How does a small protein hold on to a surface that is both oily and charged? The target here, a DNA-binding domain-containing protein from Gammaproteobacteria, presents helices rich in hydrophobic side chains, interspersed with arginines and polar amides. A binder has to cover the oily parts while leaving the polar groups with partners or access to water.

The target sequence: MSGPSLRDSQLAMAGYLRDPAATPPPRGVEQRRLDIYQRLVYNNIEGFISKGFPVLRSLYGDDDWQQLVRGFIQAHRCSTPYFMEISQEFLQYLLQEYQLRDLDPPFMAELAHYEWVELALDVAEESPPPAVQVDDPLAAVPRLSPLAWLLSYRFPVHQIGPRNQPREEGEPTYLVVYRDREERVRFMELNAVTARLVELTRGNSEATGAGLLATLAAETRLESQSLQTFGSQLLARLLECGVLGVSGRPPCEQS

The starting design, a 65-residue minibinder with three helices: MSFDFSEKERKKLKKQARKILKKGKVGFSEEIFKELKKAIKEDDEDAKLFLFAFTGGDLEPEYLQ

In silico complex, binder last:
């Protein structure tokens, strides 16, 4: 009787490299070579994760980070055969499968999500809204850029790093993260009123800036004239930086 | 010899390694890509088995089916 088939050997190698501590090594391969292969798997995956989540990486010592990445390799079943989505798979693991250890920061999942949004925007195929001269923001029909994400976090993830690691939730943090017309990923911290205005522009094809501000005034019970003045300036800035575009169809070419 | 593969199985493994190389560096670091080229050039069965397992062991990429 011959030894294991090619397919059996392939599956044994894959299982071992995934979890060498709990899996018998494939027959016929020197342990020295298996140690090299295991290191190559880890280094490849860890390299992509560290590049995709550099702030998160910076919060861990080498051993704790290795344990986290090893846990991902051991436990997570990727939904695609290509490793070009390693960052998305790692985020899914953190959000859906991972149980926080005591050493893990309470903001871990939110920070990872924020970093993934920056990566996703960087590679998105959409274009920023075209620069359009807007004389009166109140008369325009503003619409959130397809490259702008309105986000709400329990932690101020945009300020987190080795020297700033809040252990407790604070006031909600509202961010818009967007890719500007120069193709740079940027963010803007918003107060709650501004965040609501930006939310009202999502998918907006009909309401003018004045209409959206009237809706906002009714919801917040803010004085309407003051909100129209402030809101006009705010809309102008958001249109200028490319967080908002102007909805509209091209002029009809009937002439 | 590390394995008792049949001649048909050895040809299949070699063909799979060449398909992985043809697909390029999708999901590979520079280090892994260099090992793939070296494994094919030296006809290294251990390395070809490793590279297939790394790219398609639990997942069977469309180019390896």
């Amino acid at each position: 009787m011959s030894g294991p088939s090619l397919r059996d050997s392939q599956l044994a190698m894959a299982g071992y490299l995934r979890d060498p501590a709990a899996t018998p090594p494939p027959r016929g391969v020197e342990q020295r070579r298996l140690d090299i292969y295991q290191r190559l798997v880890y280094n490849n995956i860890e390299g992509f994760i560290s590049k995709g989540f550099p702030v998160l990486r910076s919060l861990y010592g080498d051993d704790d980070w290795q344990q986290l990445v090893r846990g991902f390799i051991q436990a997570h079943r990727c939904s695609t055969p290509y490793f070009m989505e390693i960052s998305q798979e790692f985020l899914q693991y953190l959000l859906q499968e991972y149980q926080l250890r005591d050493l893990d920061p309470p903001f871990m999942a939110e920070l990872a999500h924020y970093e993934w949004v920056e990566l996703a925007l960087d590679v998105a195929e959409e274009s920023p809204p075209p620069a359009v001269q807007v004389d009166d923001p109140l008369a325009a029909v503003p619409r959130l850029s397809p490259l702008a994400w309105l986000l709400s976090y329990r932690f101020p993830v945009h300020q987190i790093g080795p020297r700033n690691q809040p252990r407790e939730e604070g006031e909600p943090t509202y961010l818009v993260v967007y890719r500007d017309r120069e193709e740079r990923v940027r963010f803007m911290e918003l107060n709650a009123v501004t965040a609501r205005l930006v939310e009202l522009t999502r998918g907006n094809s009909e309401a003018t800036g004045a209409g959206l501000l009237a809706t906002l005034a009714a919801e917040t019970r803010l004085e309407s004239q003051s909100l129209q003045t402030f809101g006009s300036q705010l809309l102008a800035r958001l249109l200028e930086c490319g967080v908002l575009g102007v909805s509209g169809r091209p002029p009809c070419e009937q002439s | 010899m590390s394995f008792d593969f049949s001649e048909k199985e050895r040809k299949k493994l070699k063909k799979q390694a060449r398909k992985i190389l043809k697909k390029g560096k999708v999901g590979f670091s520079e280090e892994i890509f260099k090992e793939l080229k070296k494994a094919i050039k030296e006809d290294d069965e251990d390395a070809k088995l490793f590279l297939f397992a790394f790219t398609g062991g639990d997942l069977e990429p469309e180019y390896l089916q």

Every structure, gain, loss and tie below is computed rather than measured. Each trial makes swaps in the binder and is compared with the template, the best design so far. Residues belong to the binder unless marked as the target's.

## Trial 1: I32Y, D46W, A53M

Q: I32 in helix 2 rests on target L40 and N44. In helix 3, D46 forms a salt bridge with target R33, and A53 meets target M13 and A14. Would I32Y, D46W and A53M strengthen predicted binding?

A: No, it would weaken sharply, leaving no reliable pose. Crowding or the missing charge could be responsible, but the swaps cannot be separated.

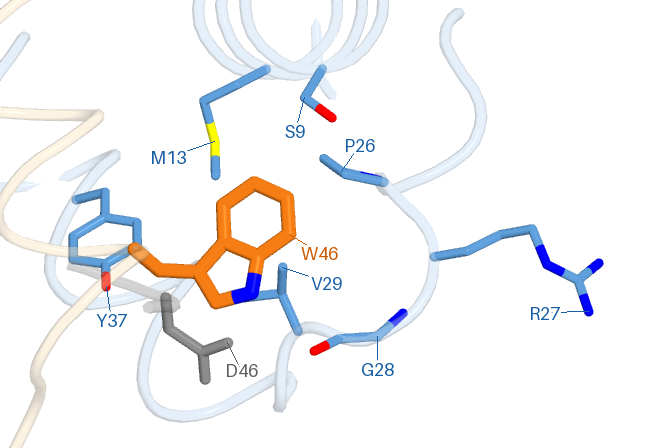
D46W near target V29 and Y37, with the old side chain gray, the new one orange and target residues blue. Throughout, dashed lines are the polar contacts of just the one model drawn; the text counts only contacts that most of the models share.

## Trial 2: S2N, F5H, Q16V

Q: Near the N-terminus, S2 hydrogen-bonds to target G28's backbone and F5 lies against target S5, L6 and S9. Q16 in helix 1 hydrogen-bonds to target Q10. Do S2N, F5H and Q16V raise predicted affinity?

A: No, they reduce it, and the placement becomes uncertain. Histidine is less oily than phenylalanine and valine has no hydrogen-bonding side chain; either might matter.

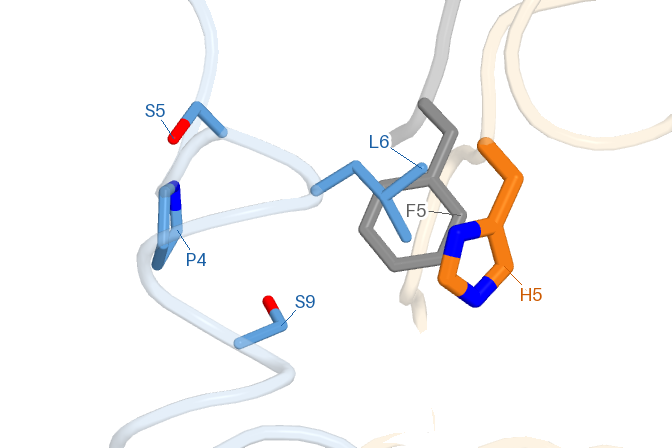
F5H, laid onto the earlier pose, beside target S5, L6 and S9.

## Trial 3: D46E, D58F, E62D

Q: In helix 3, D46 pairs with target R33 and D58 with target R18, while loop residue E62 has no steady partner. Do D46E, D58F and E62D improve modelled binding?

A: Yes, greatly, and this becomes the template. E46 keeps the salt bridge and adds a hydrogen bond to target Y37. F58 trades its bridge for target I45, F72, I73 and C78, plausibly covering an oily patch, though this trial alone cannot assign credit.

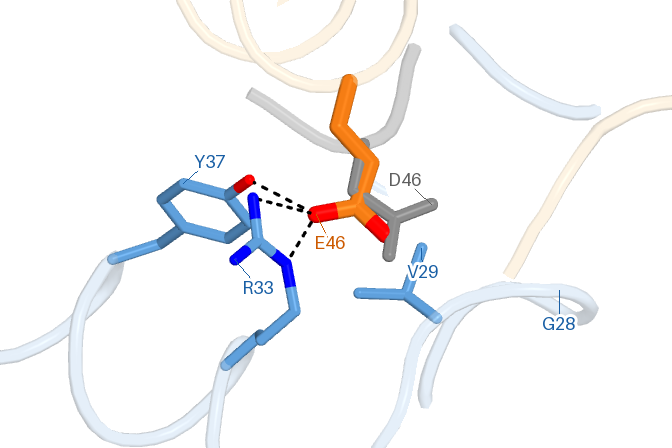
D46E beside target V29, R33 and Y37.

## Trial 4: E46D

Q: E46 pairs with target R33 and hydrogen-bonds to target Y37. Is reverting it with E46D predicted to strengthen or weaken binding?

A: Predicted to weaken it. The salt bridge survives, but the bond to target Y37 now comes from A47's backbone. Glutamate's extra carbon probably positions the charge better, and it also suits a helix better than aspartate.

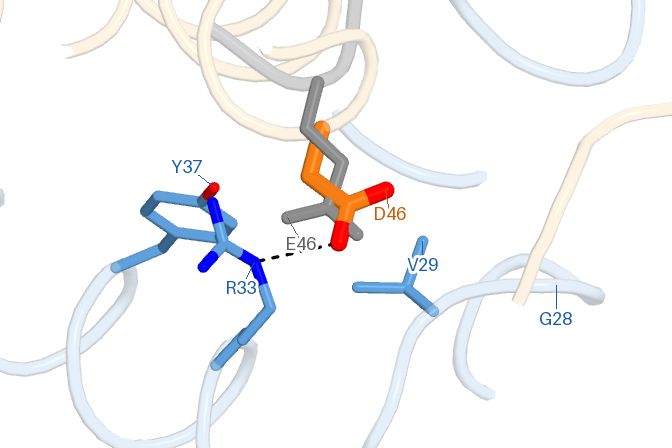
E46D beside target R33 and Y37.

## Trial 5: S29I

Q: S29, in the loop before helix 2, hydrogen-bonds through its backbone to target N44. Is S29I expected to bind less or more avidly than the template?

A: Much less avidly, with no dependable pose. A bulky, branched side chain may distort the loop that presents this backbone to the target.

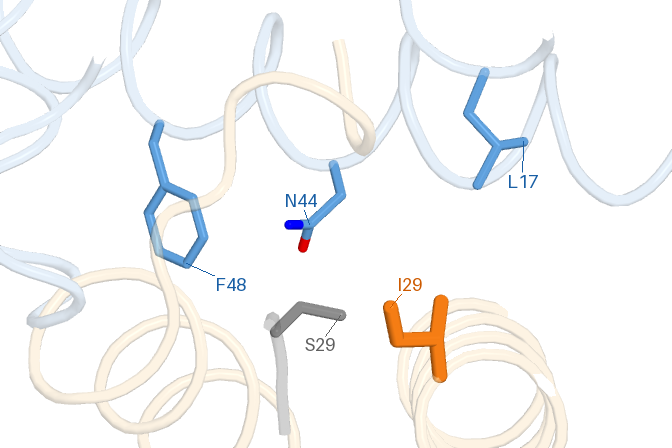
S29I, laid onto the earlier pose, near target N44 and F48.

## Trial 6: E60I

Q: E60, just past helix 3, leans on target P81. If the binder carried E60I, would predicted binding get stronger?

A: No, it would get far weaker. I60 still touches target P81, so the contacts do not explain the drop.

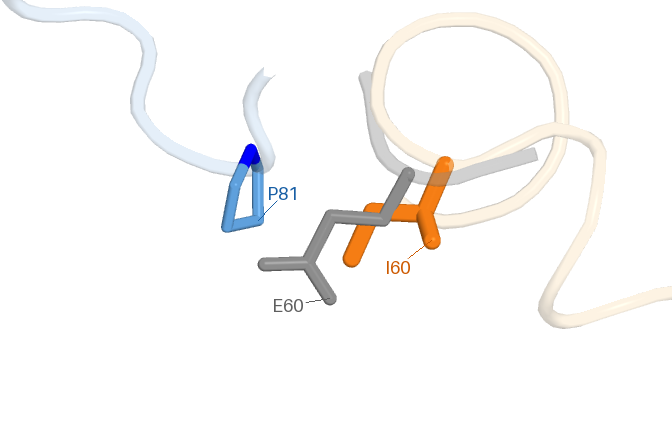
E60I beside target P81.

## Trial 7: E9R, E46A, F50H

Q: E9 in helix 1 hydrogen-bonds to target L6's backbone, E46 pairs with target R33, and F50 in helix 3 sits among target L17, Y37, L40 and V41. Do E9R, E46A and F50H bring a predicted gain in affinity?

A: No, a large loss, with no trustworthy pose. Removing acids and putting a polar ring in oily surroundings are both plausible causes.

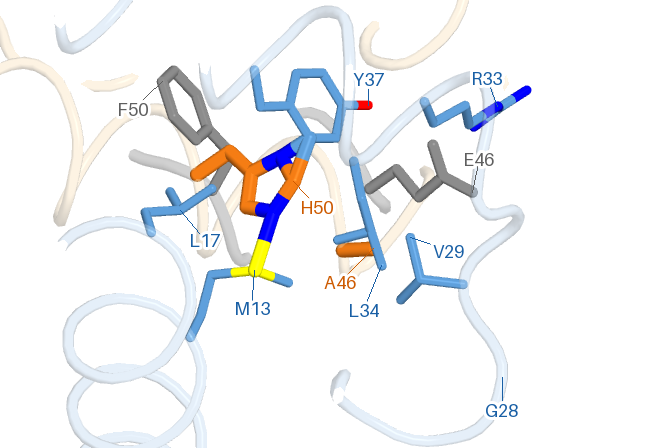
F50H and E46A near target L17, R33 and Y37.

## Trial 8: F58D

Q: F58 nestles against target I45, F72, I73 and C78. Does reverting it with F58D improve modelled binding?

A: No, it is a severe regression, and the binder has no settled placement. This isolates the phenylalanine's value in the template. A carboxylate is costly to strip of water and likely cannot stand in for a ring on this hydrophobic patch.

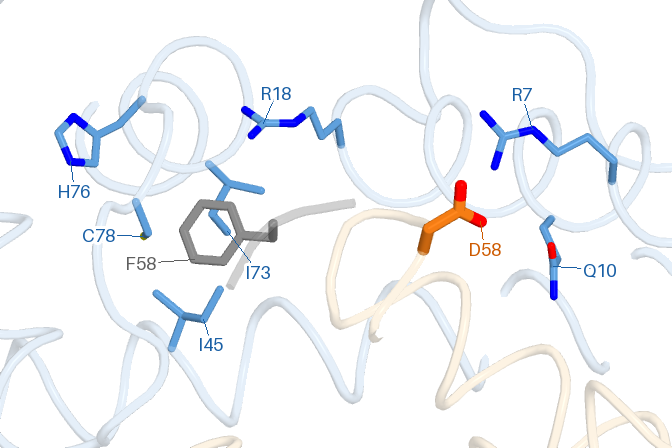
F58D, laid onto the earlier pose, near target R18, I45 and I73.

## Trial 9: E46Y, A53N, F54R

Q: Along helix 3, E46 pairs with target R33, A53 meets target M13 and A14, and F54 covers target V41 and I45. Are E46Y, A53N and F54R predicted to strengthen or weaken binding?

A: Predicted to weaken it greatly, with no convincing pose. Together they remove the acid and put polar groups against oily surface, which probably mismatches the site.

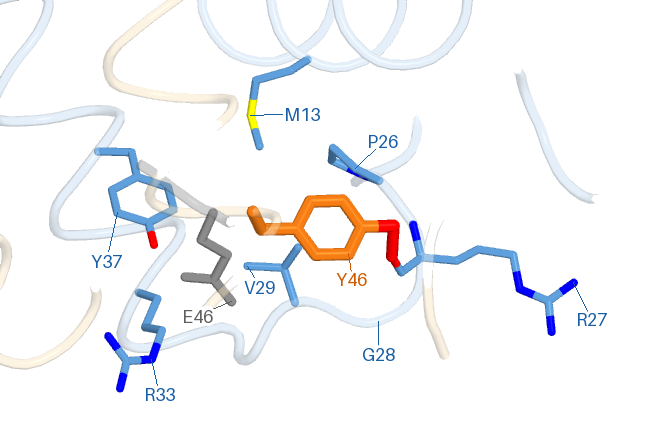
E46Y near target R33 and Y37.

## Trial 10: L49F

Q: L49 in helix 3 fits against target S9, Q10 and M13. Is L49F expected to bind less or more avidly than the template?

A: Far less avidly, and its position is unresolved. Both residues are hydrophobic, so the likely trouble is a rigid ring too large for the space.

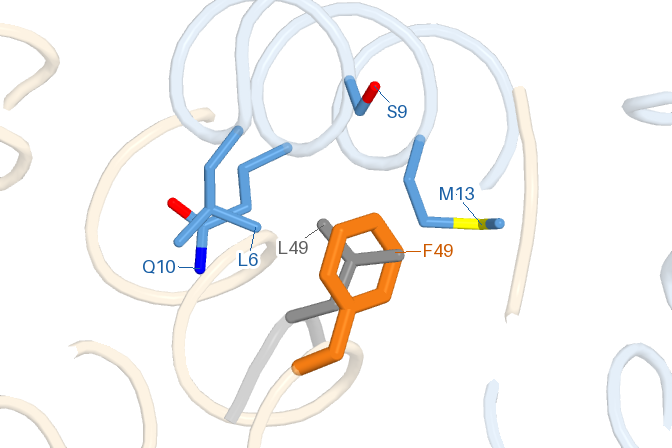
L49F beside target S9, Q10 and M13.

## Trial 11: G57L

Q: G57, late in helix 3, hydrogen-bonds through its backbone to target R18. Would G57L make predicted binding stronger?

A: Yes, it would, and this becomes the template. L57 lies against target A14 and R18, probably filling space that glycine leaves empty while steadying the helix. Elsewhere, S29 adds a side-chain hydrogen bond to target N44, and E46 loses its bond to target Y37.

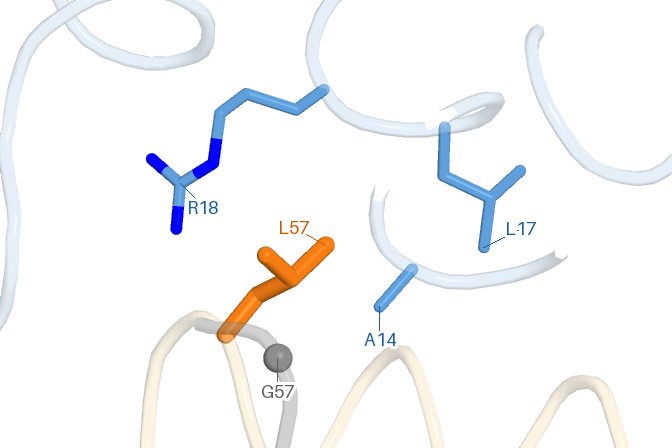
G57L beside target A14, L17 and R18.

## Trial 12: G27I, F54M, L59I

Q: Loop residue G27 bonds through its backbone to target N44, F54 covers target V41, N44 and I45, and L59 at the end of helix 3 grazes target I86. Do G27I, F54M and L59I raise predicted affinity?

A: No, they reduce it steeply. Both isoleucines reach target F83, but M54 misses target I45 and S29 loses its side-chain bond to target N44. The new contacts apparently fail to compensate.

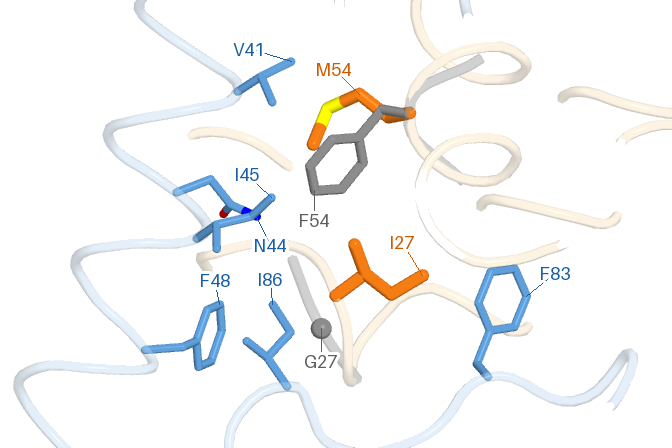
G27I and F54M near target N44, I45 and F83.

## Trial 13: G27I, F54M, Q65D

Q: G27 bonds to target N44, F54 covers target V41, N44 and I45, and the terminal Q65 brushes target R7. Do G27I, F54M and Q65D improve modelled binding?

A: No, they are a major regression. I27 reaches target P81, D65 finds no steady partner, and M54 again misses target I45. Suspicion falls on the swaps shared with the previous trial, though neither is isolated.

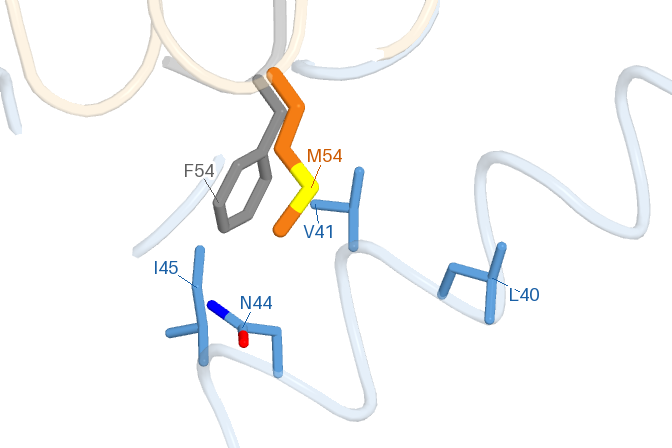
F54M beside target V41, N44 and I45.

## Trial 14: F3Y, L13M, L49V

Q: F3 near the N-terminus touches target V29, L13 in helix 1 touches target L6, and L49 meets target S9, Q10 and M13. Are F3Y, L13M and L49V predicted to strengthen or weaken binding?

A: Neither; predicted binding stays about the same, and the template stands. All keep their partners, and Y3 adds target S9. In this combination, position 49 seems to accept a smaller aliphatic residue.

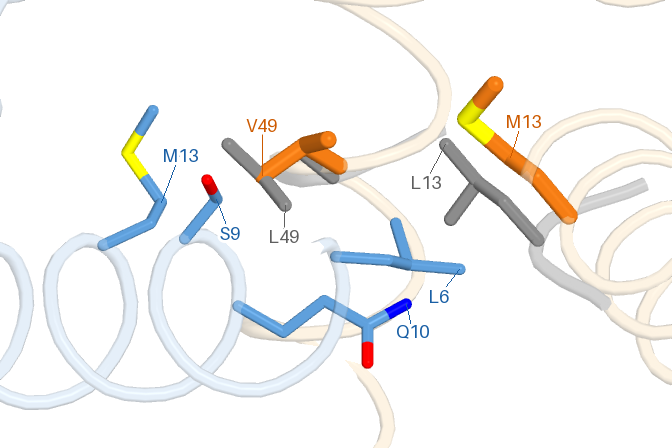
L49V and L13M near target L6, Q10 and M13.

## Trial 15: F5Y, E9K, E46K

Q: F5 and E9 both contact target L6, and E46 pairs with target R33. Is a binder with F5Y, E9K and E46K expected to bind less or more avidly than the template?

A: Much less avidly, with no credible pose. Lysine at 46 would face a like charge, so repulsion is plausible, but the other swaps may contribute.

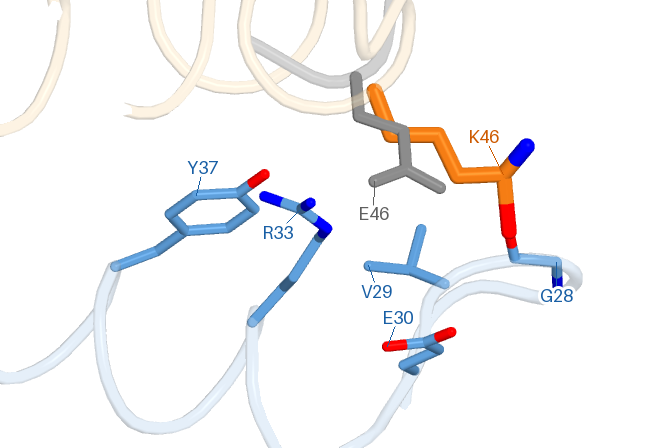
E46K near target E30, R33 and Y37.

## Trial 16: E60P

Q: In the current template, E60 only skims target Y82. Would E60P strengthen predicted binding?

A: No, it would weaken markedly. P60 has no steady partner, and F58 shifts from target V41 toward F72. Since isoleucine also fares badly here, glutamate may help through its charge or the loop's shape, though the contacts leave this open.

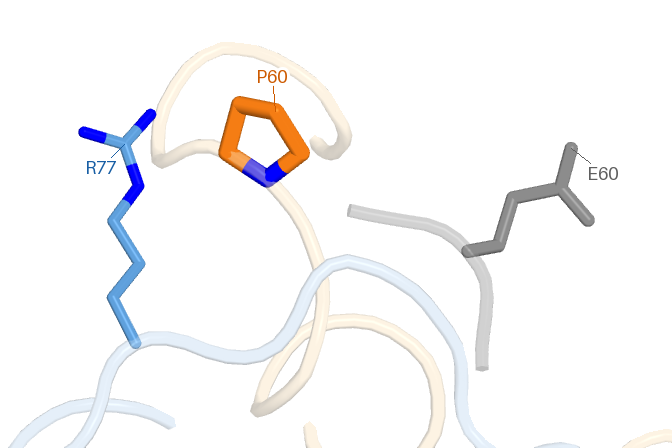
E60P near target R77, with the old binder laid onto the new pose.

## Trial 17: L59I

Q: L59 makes only glancing contact with target I86. Is L59I alone a predicted gain in affinity?

A: No, it is a large loss. I59 reaches target F83, while further along the tail Y63 and L64 let go of target R7 and A14. Branching next to the backbone may disturb the helix end and redirect the tail.

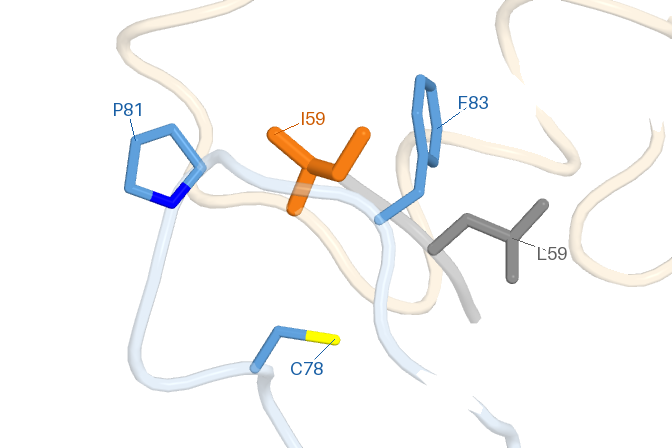
L59I near target P81 and F83, with the old binder laid onto the new pose.

## Trial 18: G27L, I32T, F52T

Q: G27 bonds to target N44, I32 rests on target L40 and N44, and F52 in helix 3 lies against target Q10. Do G27L, I32T and F52T improve modelled binding?

A: No, they are a regression. L27 reaches target F83 and T52 hydrogen-bonds to target Q10, but T32 hardly reaches target L40, and E31 leaves it too. A looser helix 2 may outweigh the additions.

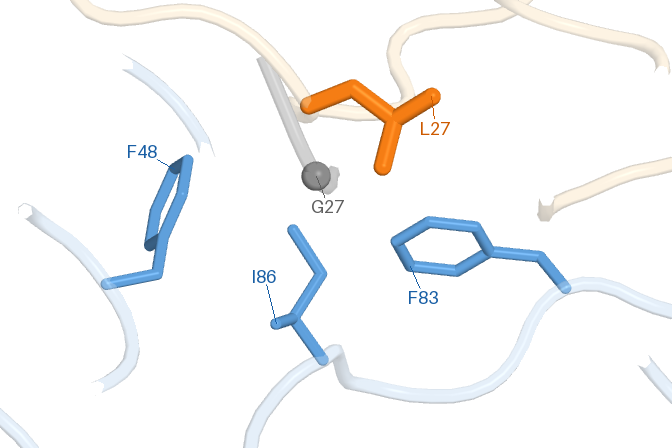
G27L near target F48, F83 and I86.

## What this target wants

The best design comes from trial 11 and carries D46E, G57L, D58F and E62D. Its modelled interface is confident, and it is predicted to bind far better than the start.

The final sequence: MSFDFSEKERKKLKKQARKILKKGKVGFSEEIFKELKKAIKEDDEEAKLFLFAFTGLFLEPDYLQ

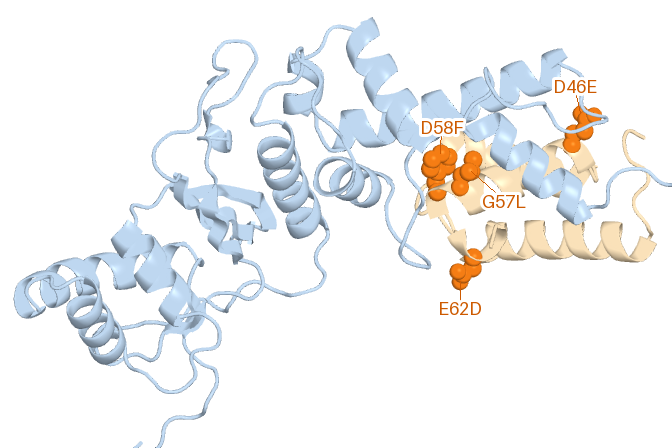
The final complex, target pale blue and binder pale orange, with side chains that differ from the start as orange spheres.

The predictions favor a hydrophobic face on helix 3 with an acid at its start. Single swaps support phenylalanine at 58 against the patch around target I45 and I73, leucine at 57 against target A14 and R18, and glutamate over aspartate at 46, facing target R33. Position 49 appears to need a modest aliphatic side chain.

F50, A53 and F54 complete that face. Around it, F5 and E9 hold target L6, I32 covers target L40, and G27 and S29 offer their backbones to target N44. Apart from S29, these are changed only in groups, so their individual importance is less certain.

The predictions argue against a ring at 49, aspartate at 58, isoleucine at 29 or 59, and isoleucine or proline at 60. Every combination that removes the acid at 46 or enlarges G27 also loses ground. Added hydrophobic bulk seems to pay only where there is room for it and the neighboring contacts largely stay in place.